# Reshaping a nanobody against ribonuclease VapC

The surface of interest on VapC, a bacterial ribonuclease, brought together helices, strands and connecting loops. It offered a binder a mixture of nonpolar side chains, charged and polar groups, and stretches of backbone.

Target sequence: MNIILLDTNIVSFLYKGDSRAKQYASYLQGQRLAISFMTVAELYQWAAVRRWGAGRKKQLEESLKANYIILAFNIELCQIWREIRAVRRARGKPISPQDAWIAATALQYKLPLVTHNPADFEDIQNLEVITAVS

Starting nanobody (VHH), 121 residues: QVQLQESGGGLVQPGGSLRLSCAASGFSLKLYMQYWVRQAPEKGLEWVSVIFFFFFFVYYADSVKGRFTVSRDNAKNTLYLQMNSLKPEDAAQYYCAKNTGGDINDGSEVRGQGTQVTVSS

Modelled complex:
Amino acid sequence: MNIILLDTNIVSFLYKGDSRAKQYASYLQGQRLAISFMTVAELYQWAAVRRWGAGRKKQLEESLKANYIILAFNIELCQIWREIRAVRRARGKPISPQDAWIAATALQYKLPLVTHNPADFEDIQNLEVITAVS
Amino acid sequence: QVQLQESGGGLVQPGGSLRLSCAASGFSLKLYMQYWVRQAPEKGLEWVSVIFFFFFFVYYADSVKGRFTVSRDNAKNTLYLQMNSLKPEDAAQYYCAKNTGGDINDGSEVRGQGTQVTVSS
Repeated sequence: MNIILLDTNIVSFLYKGDSRAKQYASYLQGQRLAISFMTVAELYQWAAVRRWGAGRKKQLEESLKANYIILAFNIELCQIWREIRAVRRARGKPISPQDAWIAATALQYKLPLVTHNPADFEDIQNLEVITAVS
Repeated sequence: QVQLQESGGGLVQPGGSLRLSCAASGFSLKLYMQYWVRQAPEKGLEWVSVIFFFFFFVYYADSVKGRFTVSRDNAKNTLYLQMNSLKPEDAAQYYCAKNTGGDINDGSEVRGQGTQVTVSS
């Protein structure tokens, strides 16, 4: 059983029951699912925007811990993050800080990244991207 | 102790129906992503359906779509697979499984022992 890293949009599709999640069902089946600390932060931001009560926020936390390997921040990750951003800036295609943390996590753990926005992760050396978007 | 136990398999004629059960203990089904898989003697594991726990959305493999339906009884902590219009190619050992989080160094998946479905032609 292999480990794959999910971009925040994939986790959001699964959590909302978005119909686009179907396109990824075969990629997720039988795999261990990992997410970056940054994805956890983005989902908490989403819950805050929607003004979730404490009970629903706790259910989100329990659900994330139960279903995902949560890959925490570490010092070595910062160097990977900087390199990704430096390369993308030099090519005139800056990457958001959030996406850079997710890509850095995938690179540090040598995991393929599943995303619905493959263009956001272009030109990142050694990053394997899995997507249903052609 | 986290466990899954499948039941409800048996022998059925083509066009017949069966309902499989997956009883969960040690965890709440509504908090976990689950899936149904099957294994025929000459084939590897084939996914049948994926159940996304947050809103109980179910996605089916194209080979079973329209014929198979998943439901969940939260009070009994049990997942069901209703199989209609069964075909000989549906004959297999059927398993339910749940995904796991935890530590990256922990490689466990929870799966039951399975239940056999036989379709006689």

All structures and changes in binding described here were computed, and none was checked by experiment. Each candidate was made from the best design so far, the incumbent, and compared with it. Residues are numbered sequentially along each chain, without an antibody numbering scheme. Substitutions always belong to the binder, whose three variable loops are CDR1, CDR2 and CDR3. The starting design could not be placed reliably on VapC.

## Candidate 1

My read on F54L and F57D in CDR2, with D103W in CDR3, was a probable loss in predicted affinity. Two aromatic rings gave way to a smaller hydrophobe and an acid, while CDR3 traded an acid for a large ring. Neither design had a reliable placement, so contacts could not explain the loss.

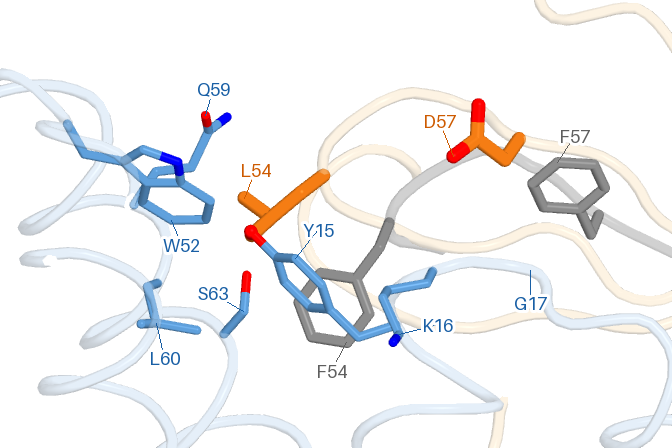
F54L and F57D near target Y15, K16 and Q59, with old side chains in gray, new ones in orange and target residues in blue. In every panel, a dashed line is a polar contact in that particular model; a bond that most other predictions lack is treated as absent in the text.

## Candidate 2

Taken as a pair, F57Q in CDR2 and G101W in CDR3 appeared to disfavor binding in the predictions. Glutamine made position 57 polar, and tryptophan put bulk where glycine had allowed flexibility. Either might have been costly, but the binding geometry remained uncertain.

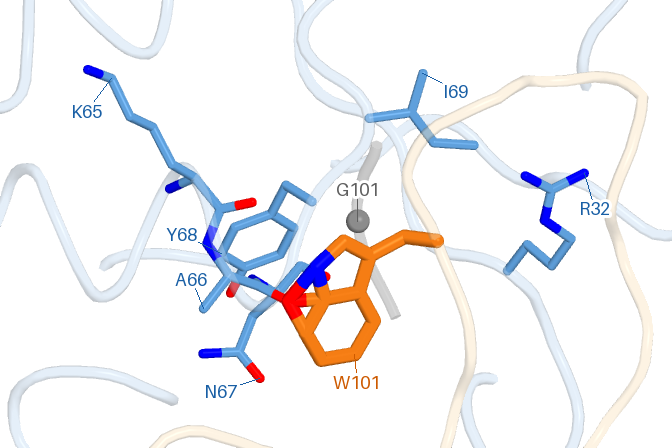
G101W beside target R32 and the stretch from K65 to I69.

## Candidate 3

Carrying F54K in CDR2 and T100W in CDR3, the binder was predicted to bind less well than the incumbent. A positive charge replaced one ring, and a larger ring replaced a small polar side chain. No trustworthy complex emerged to show which mattered.

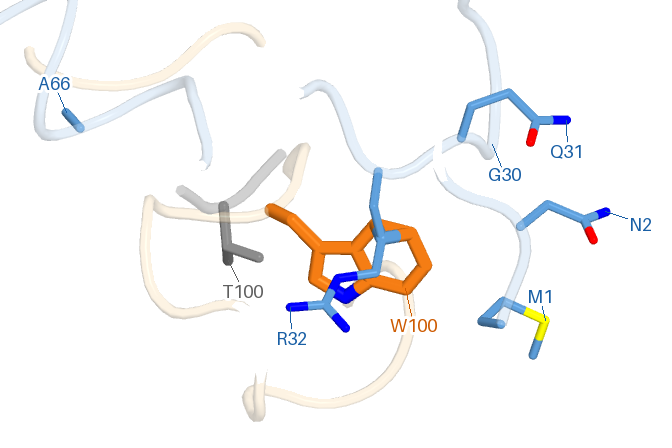
T100W with target M1, G30, Q31 and R32.

## Candidate 4

For L31N in CDR1 and F54G in CDR2, the computed verdict was neutral for binding. Both substitutions removed hydrophobic surface at no evident cost, although a tie between two designs of uncertain placement said little about either position. The starting design remained the incumbent.

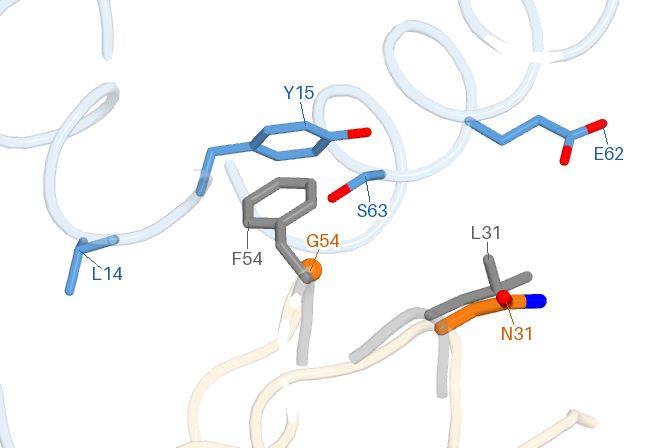
L31N and F54G near target L14, Y15, E62 and S63.

## Candidate 5

Once F52I in CDR2 and S108Y in CDR3 were introduced, predicted binding became neither tighter nor weaker. Unlike the incumbent, this candidate could be placed on the target. Its I52 rested against target L14, a natural pairing of aliphatic side chains, while Y108 found no consistent partner. Neither substitution was kept.

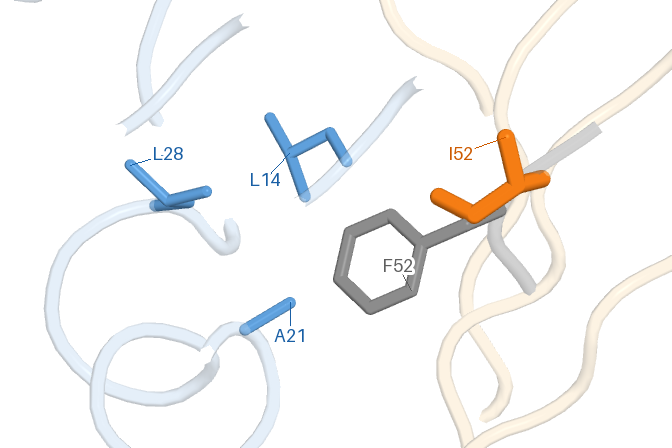
F52I among target L14, A21 and L28.

## Candidate 6

Should M33F in CDR1 and N99I in CDR3 be made, the prediction ran, recognition of VapC would improve. Where the incumbent had no dependable contacts, F33 now nestled against target L14, L33, N67 and Y68, and its backbone hydrogen-bonded to N67. I99 only grazed the target, around M1, Q31 to L33, A66 and N67.

A rigid aromatic ring plausibly suited that cluster of leucines and tyrosine, but the substitutions arrived together and shared the credit. Both were carried forward in the new incumbent.

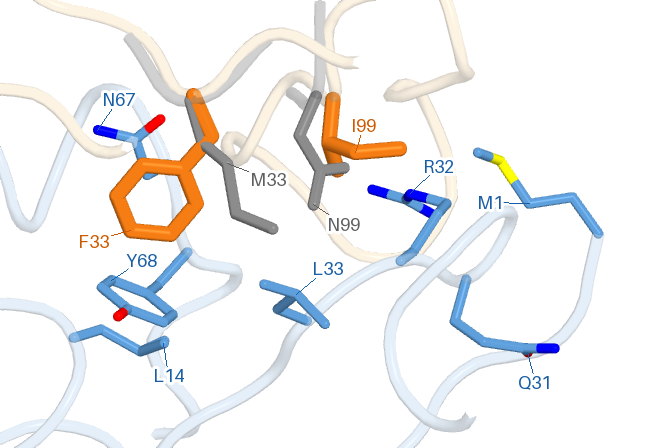
M33F and N99I with target M1, L14, R32, L33, N67 and Y68.

## Candidate 7

I read L31I and Y32N in CDR1, with V58T in CDR2, as probably making no real difference to predicted affinity. I31 kept the leucine's backbone hydrogen bond to target N67 and added packing against E62 and S63. Y32 had leaned on target A66, whereas the smaller N32 only brushed A66 and N67. Position 58 had no steady partner in either form.

Elsewhere, binder W47 and F54 lost contact with target S26 and S63, respectively, and binder Y59 lost its hydrogen bond to the target D18 backbone. Gains and losses may have cancelled, and the incumbent stayed.

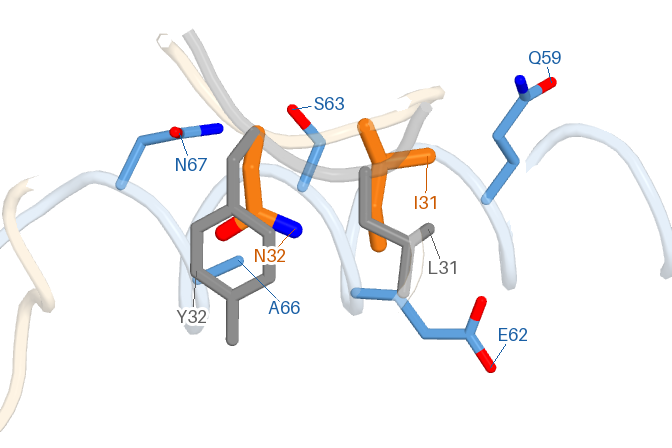
L31I and Y32N beside target E62, S63, A66 and N67.

## Candidate 8

Taken by themselves, F55S in CDR2 and G107T in CDR3 appeared neutral for modelled binding. F55 had skimmed target Y15, and S55 lay just as lightly against Y15, K16 and G17. Position 107 hardly reached target R32 before or after. Such marginal contacts fitted the outcome, and the candidate was set aside.

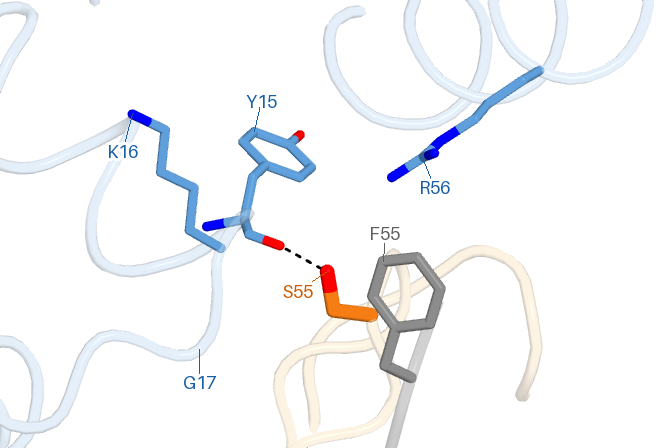
F55S near target Y15, K16 and G17.

## Candidate 9

With L31S and F33N in CDR1 and Y59N in CDR2, the binder was impaired in predicted binding relative to the incumbent. It could no longer be placed with confidence. In the incumbent, the L31 backbone had bonded to target N67, F33 had occupied its hydrophobic patch, and Y59 had lain against target A21 and K22 while hydrogen-bonding to the backbone of G17 and D18. Asparagine was probably too small and polar to stand in for those rings, though no substitution was isolated.

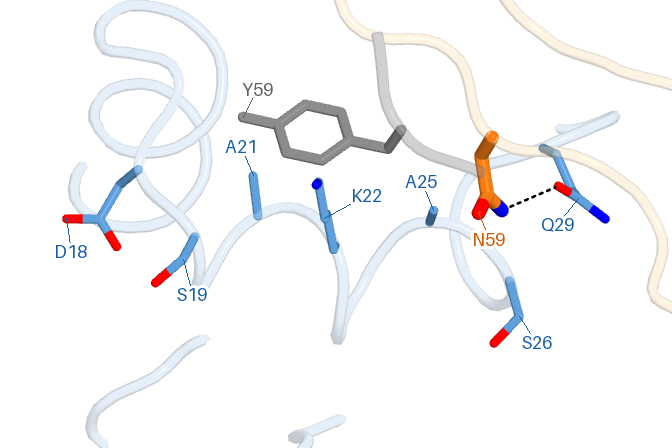
Y59N with target D18, A21, K22 and A25.

## Candidate 10

The computed verdict on L31W in CDR1 with E109M in CDR3 was strongly destabilizing for binding. The incumbent's L31 had made its backbone bond to target N67, and E109 had touched target M1, but the candidate had no reliable placement. Tryptophan may have been too bulky beside the target helix bearing E62 and S63, although a cost from the methionine could not be excluded.

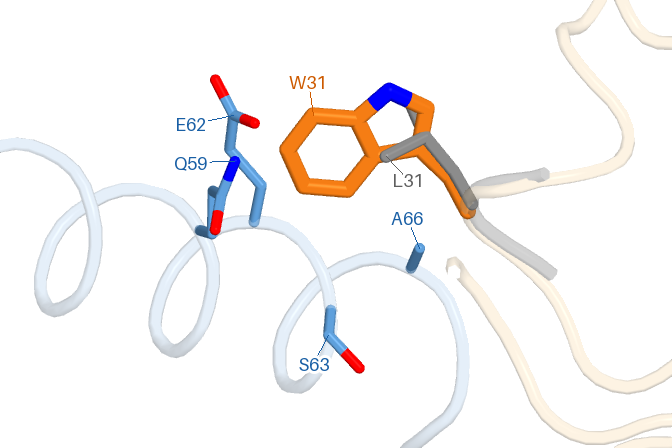
L31W, laid onto the incumbent's pose, beside target Q59, E62, S63 and A66.

## Candidate 11

Once L31N in CDR1 and I99L in CDR3 were introduced, the nanobody became a weaker binder by prediction. Its placement turned uncertain, leaving no clear counterpart to L31's backbone bond with target N67 or I99's light contacts around target R32. Leucine branches farther from the backbone than isoleucine, so shape at 99 may have mattered, as may the loss of hydrophobic character at 31. L31N had been part of the tie in candidate 4, but there was then no defined interface to disturb.

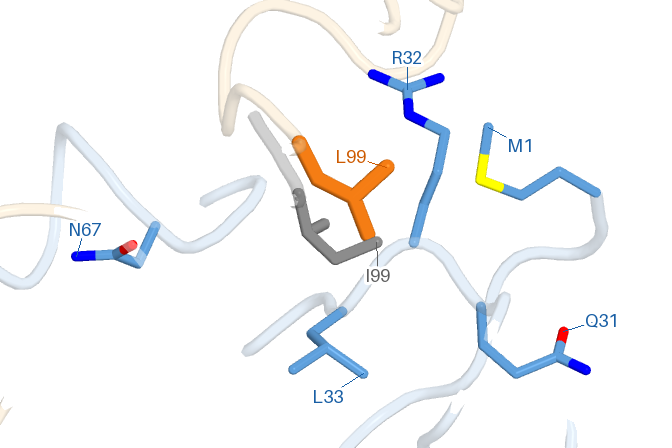
I99L among target M1, Q31, R32, L33 and N67.

## Candidate 12

Should F33W in CDR1, F57D in CDR2 and I104D in CDR3 be made, recognition was expected to deteriorate sharply. No dependable complex remained. Previously, F33 had sat against target L14, L33, N67 and Y68, F57 against K16 and G17, and I104 against I3 and Y109, with a backbone bond to R32. Tryptophan might have crowded the first site, while the aspartates put charges, which are costly to strip of water, where nonpolar groups had packed. Blame could not be divided among them.

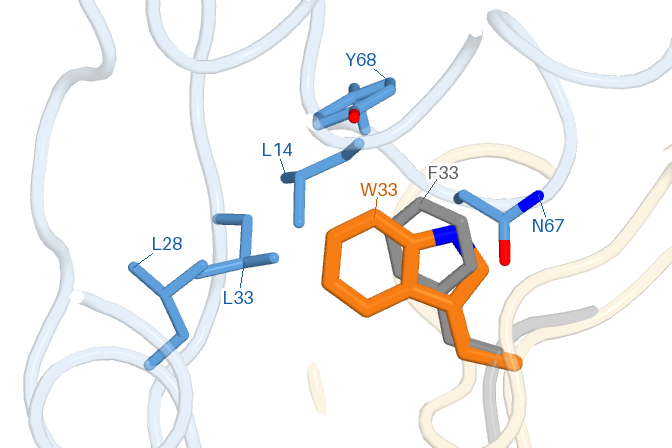
F33W with target L14, L28, L33, N67 and Y68.

## Candidate 13

My read on Y32N in CDR1 with E109I in CDR3 was a probable large gain in predicted affinity. N32 again exchanged tyrosine's packing on target A66 for glancing contacts with A66 and N67. I109 lay against target M1, as the glutamate had. Binder W47 lost contact with target A25 and S26, and binder F54 with target Q59.

These contacts did not explain so large a gain. Isoleucine is plausibly a better neighbor for methionine than a charged glutamate, and Y32N had appeared in a neutral candidate, but E109I was never tested alone. Both entered the new incumbent.

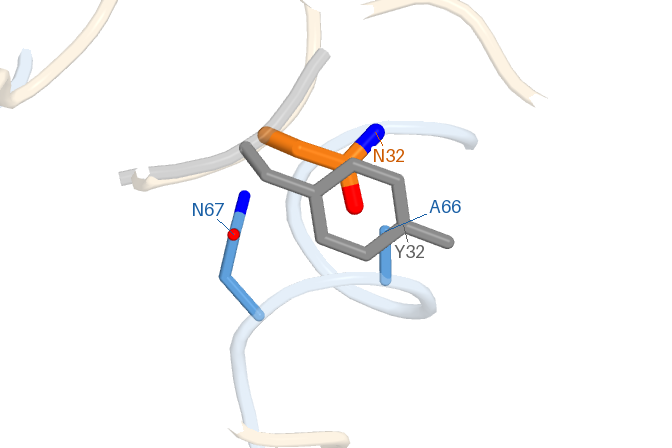
Y32N beside target A66 and N67.

## Candidate 14

Taken together, L31I and Q34M in CDR1 and G101S in CDR3 appeared to favor modelled binding. G101 had shared a backbone-to-backbone hydrogen bond with target A66. Serine, which adds a small hydroxyl-bearing side chain, bonded to the backbone of target K65 and A66 and fitted against N67 and Y68.

Position 31 shifted its packing from target Q59 and E62 to E62 and S63, keeping its backbone bond to N67 but losing one to S63. Position 34 made no lasting contact either way, while binder F52 gained target A25 and F54 regained Q59. Serine offered the most direct explanation, though an unproven one, and all three were carried forward.

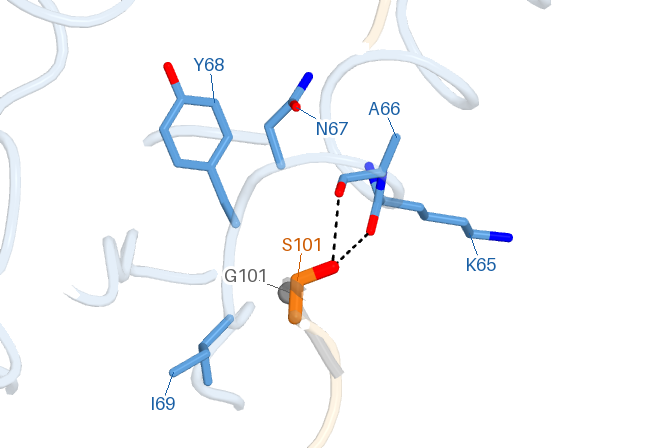
G101S along target K65, A66, N67, Y68 and I69.

## Candidate 15

Carrying I31H in CDR1 and F53Y in CDR2, the binder fell behind the incumbent in predicted binding. H31 preserved the backbone bond to target N67 but rested on Q59 instead of E62 and S63. F53 had contacted target L14, Y15, S63 and Y68; tyrosine kept L14 and Y15 and hydrogen-bonded to S63, but lost Y68. A new hydrogen bond must first displace water, and this one apparently did not repay the lost packing.

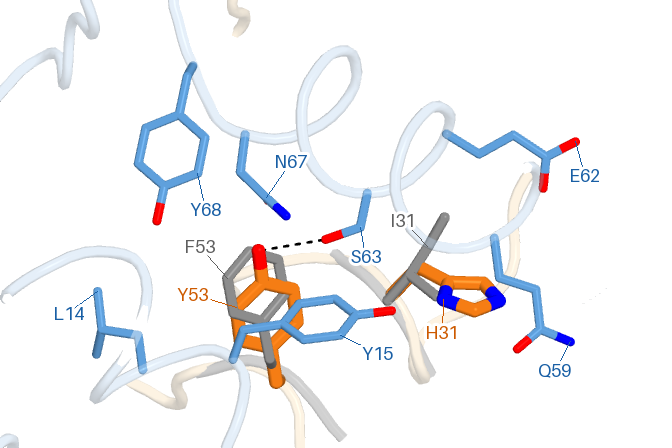
I31H and F53Y with target L14, Y15, Q59, E62, S63 and Y68.

## Candidate 16

For K30R in CDR1, F55S in CDR2 and G107T in CDR3, the computed verdict was stabilizing for binding. K30 had scarcely reached target Q59, whereas arginine, longer and richer in donors, hydrogen-bonded to it. Position 55 still had no steady partner, and 107 stayed at the fringe of target M1 and R32. Elsewhere, binder W47 gained contact with target M1, the S101 backbone paired with that of target I69, and the D106 backbone bonded to target R32.

The neutral result for F55S and G107T in candidate 8 pointed toward K30R, although that test used an earlier incumbent. All three were kept.

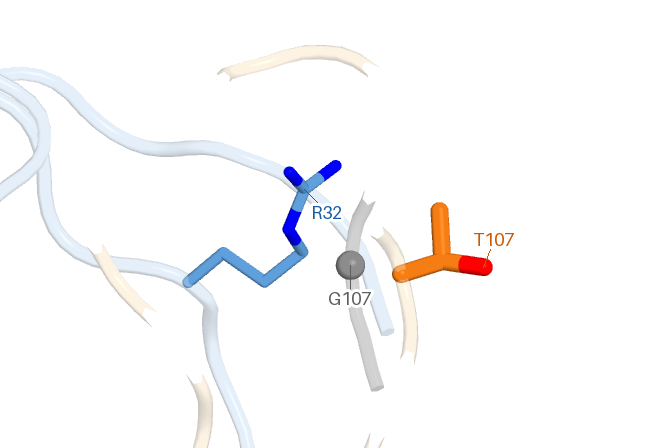
G107T beside target R32.

## Candidate 17

Once R30K in CDR1 and F53W and F57M in CDR2 were introduced, predicted binding became weaker. Lysine gave up the hydrogen bond to target Q59. W53 held none of phenylalanine's contacts with target L14, Y15, S63 and Y68, suggesting that the larger ring did not fit. M57 retained target L14 and A21 but exchanged K22 for G17. Binder F33 gained target L14, while W47, V50 and F56 lost target M1, Q29 and K16, respectively. The incumbent stood.

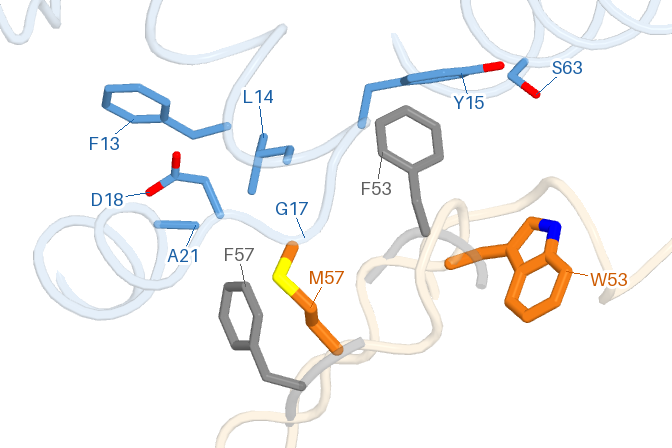
F53W and F57M near target L14, Y15, G17, A21 and S63.

## The resulting design

Candidate 16 was the best overall, with a confidently modelled interface and far better predicted binding than the start. It carried K30R, L31I, Y32N, M33F, Q34M, F55S, N99I, G101S, G107T and E109I.

Final sequence: QVQLQESGGGLVQPGGSLRLSCAASGFSLRINFMYWVRQAPEKGLEWVSVIFFFSFFVYYADSVKGRFTVSRDNAKNTLYLQMNSLKPEDAAQYYCAKITSGDINDTSIVRGQGTQVTVSS

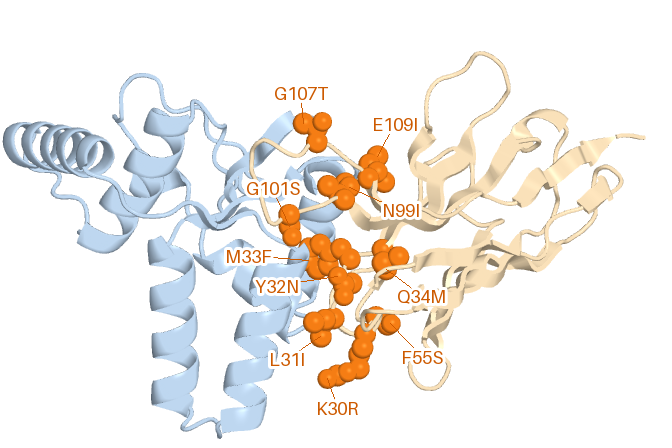
The whole final complex, with VapC in pale blue, the binder in pale orange and side chains that differ from the start as orange spheres.

## What VapC wanted from a binder

The predictions favored an aromatic center of the right size. Binder F33 met target L33, N67 and Y68, while F52, F53, F54, F56 and F57 spread over the region around target L14 and Y15. Binder Y35, Y59 and framework W47 extended this coverage to target Q29. Isoleucines suited the surrounding sites, with I31 against target E62 and S63, I99 and I109 against M1, and I104 against I3 and Y109.

Polar side chains were favored where they had partners: arginine at 30 for target Q59, and serine at 101, alongside K98, for the target backbone around A66. The binder's own backbone supplied further hydrogen bonds to target N67, I69 and R32.

The predictions disfavored candidates with tryptophan at 31, 33 or 53, histidine at 31 with tyrosine at 53, or small polar or acidic residues in place of the packing side chains at 33, 57, 59 and 104. Because substitutions always came in groups, these warnings applied most firmly to the combinations tried.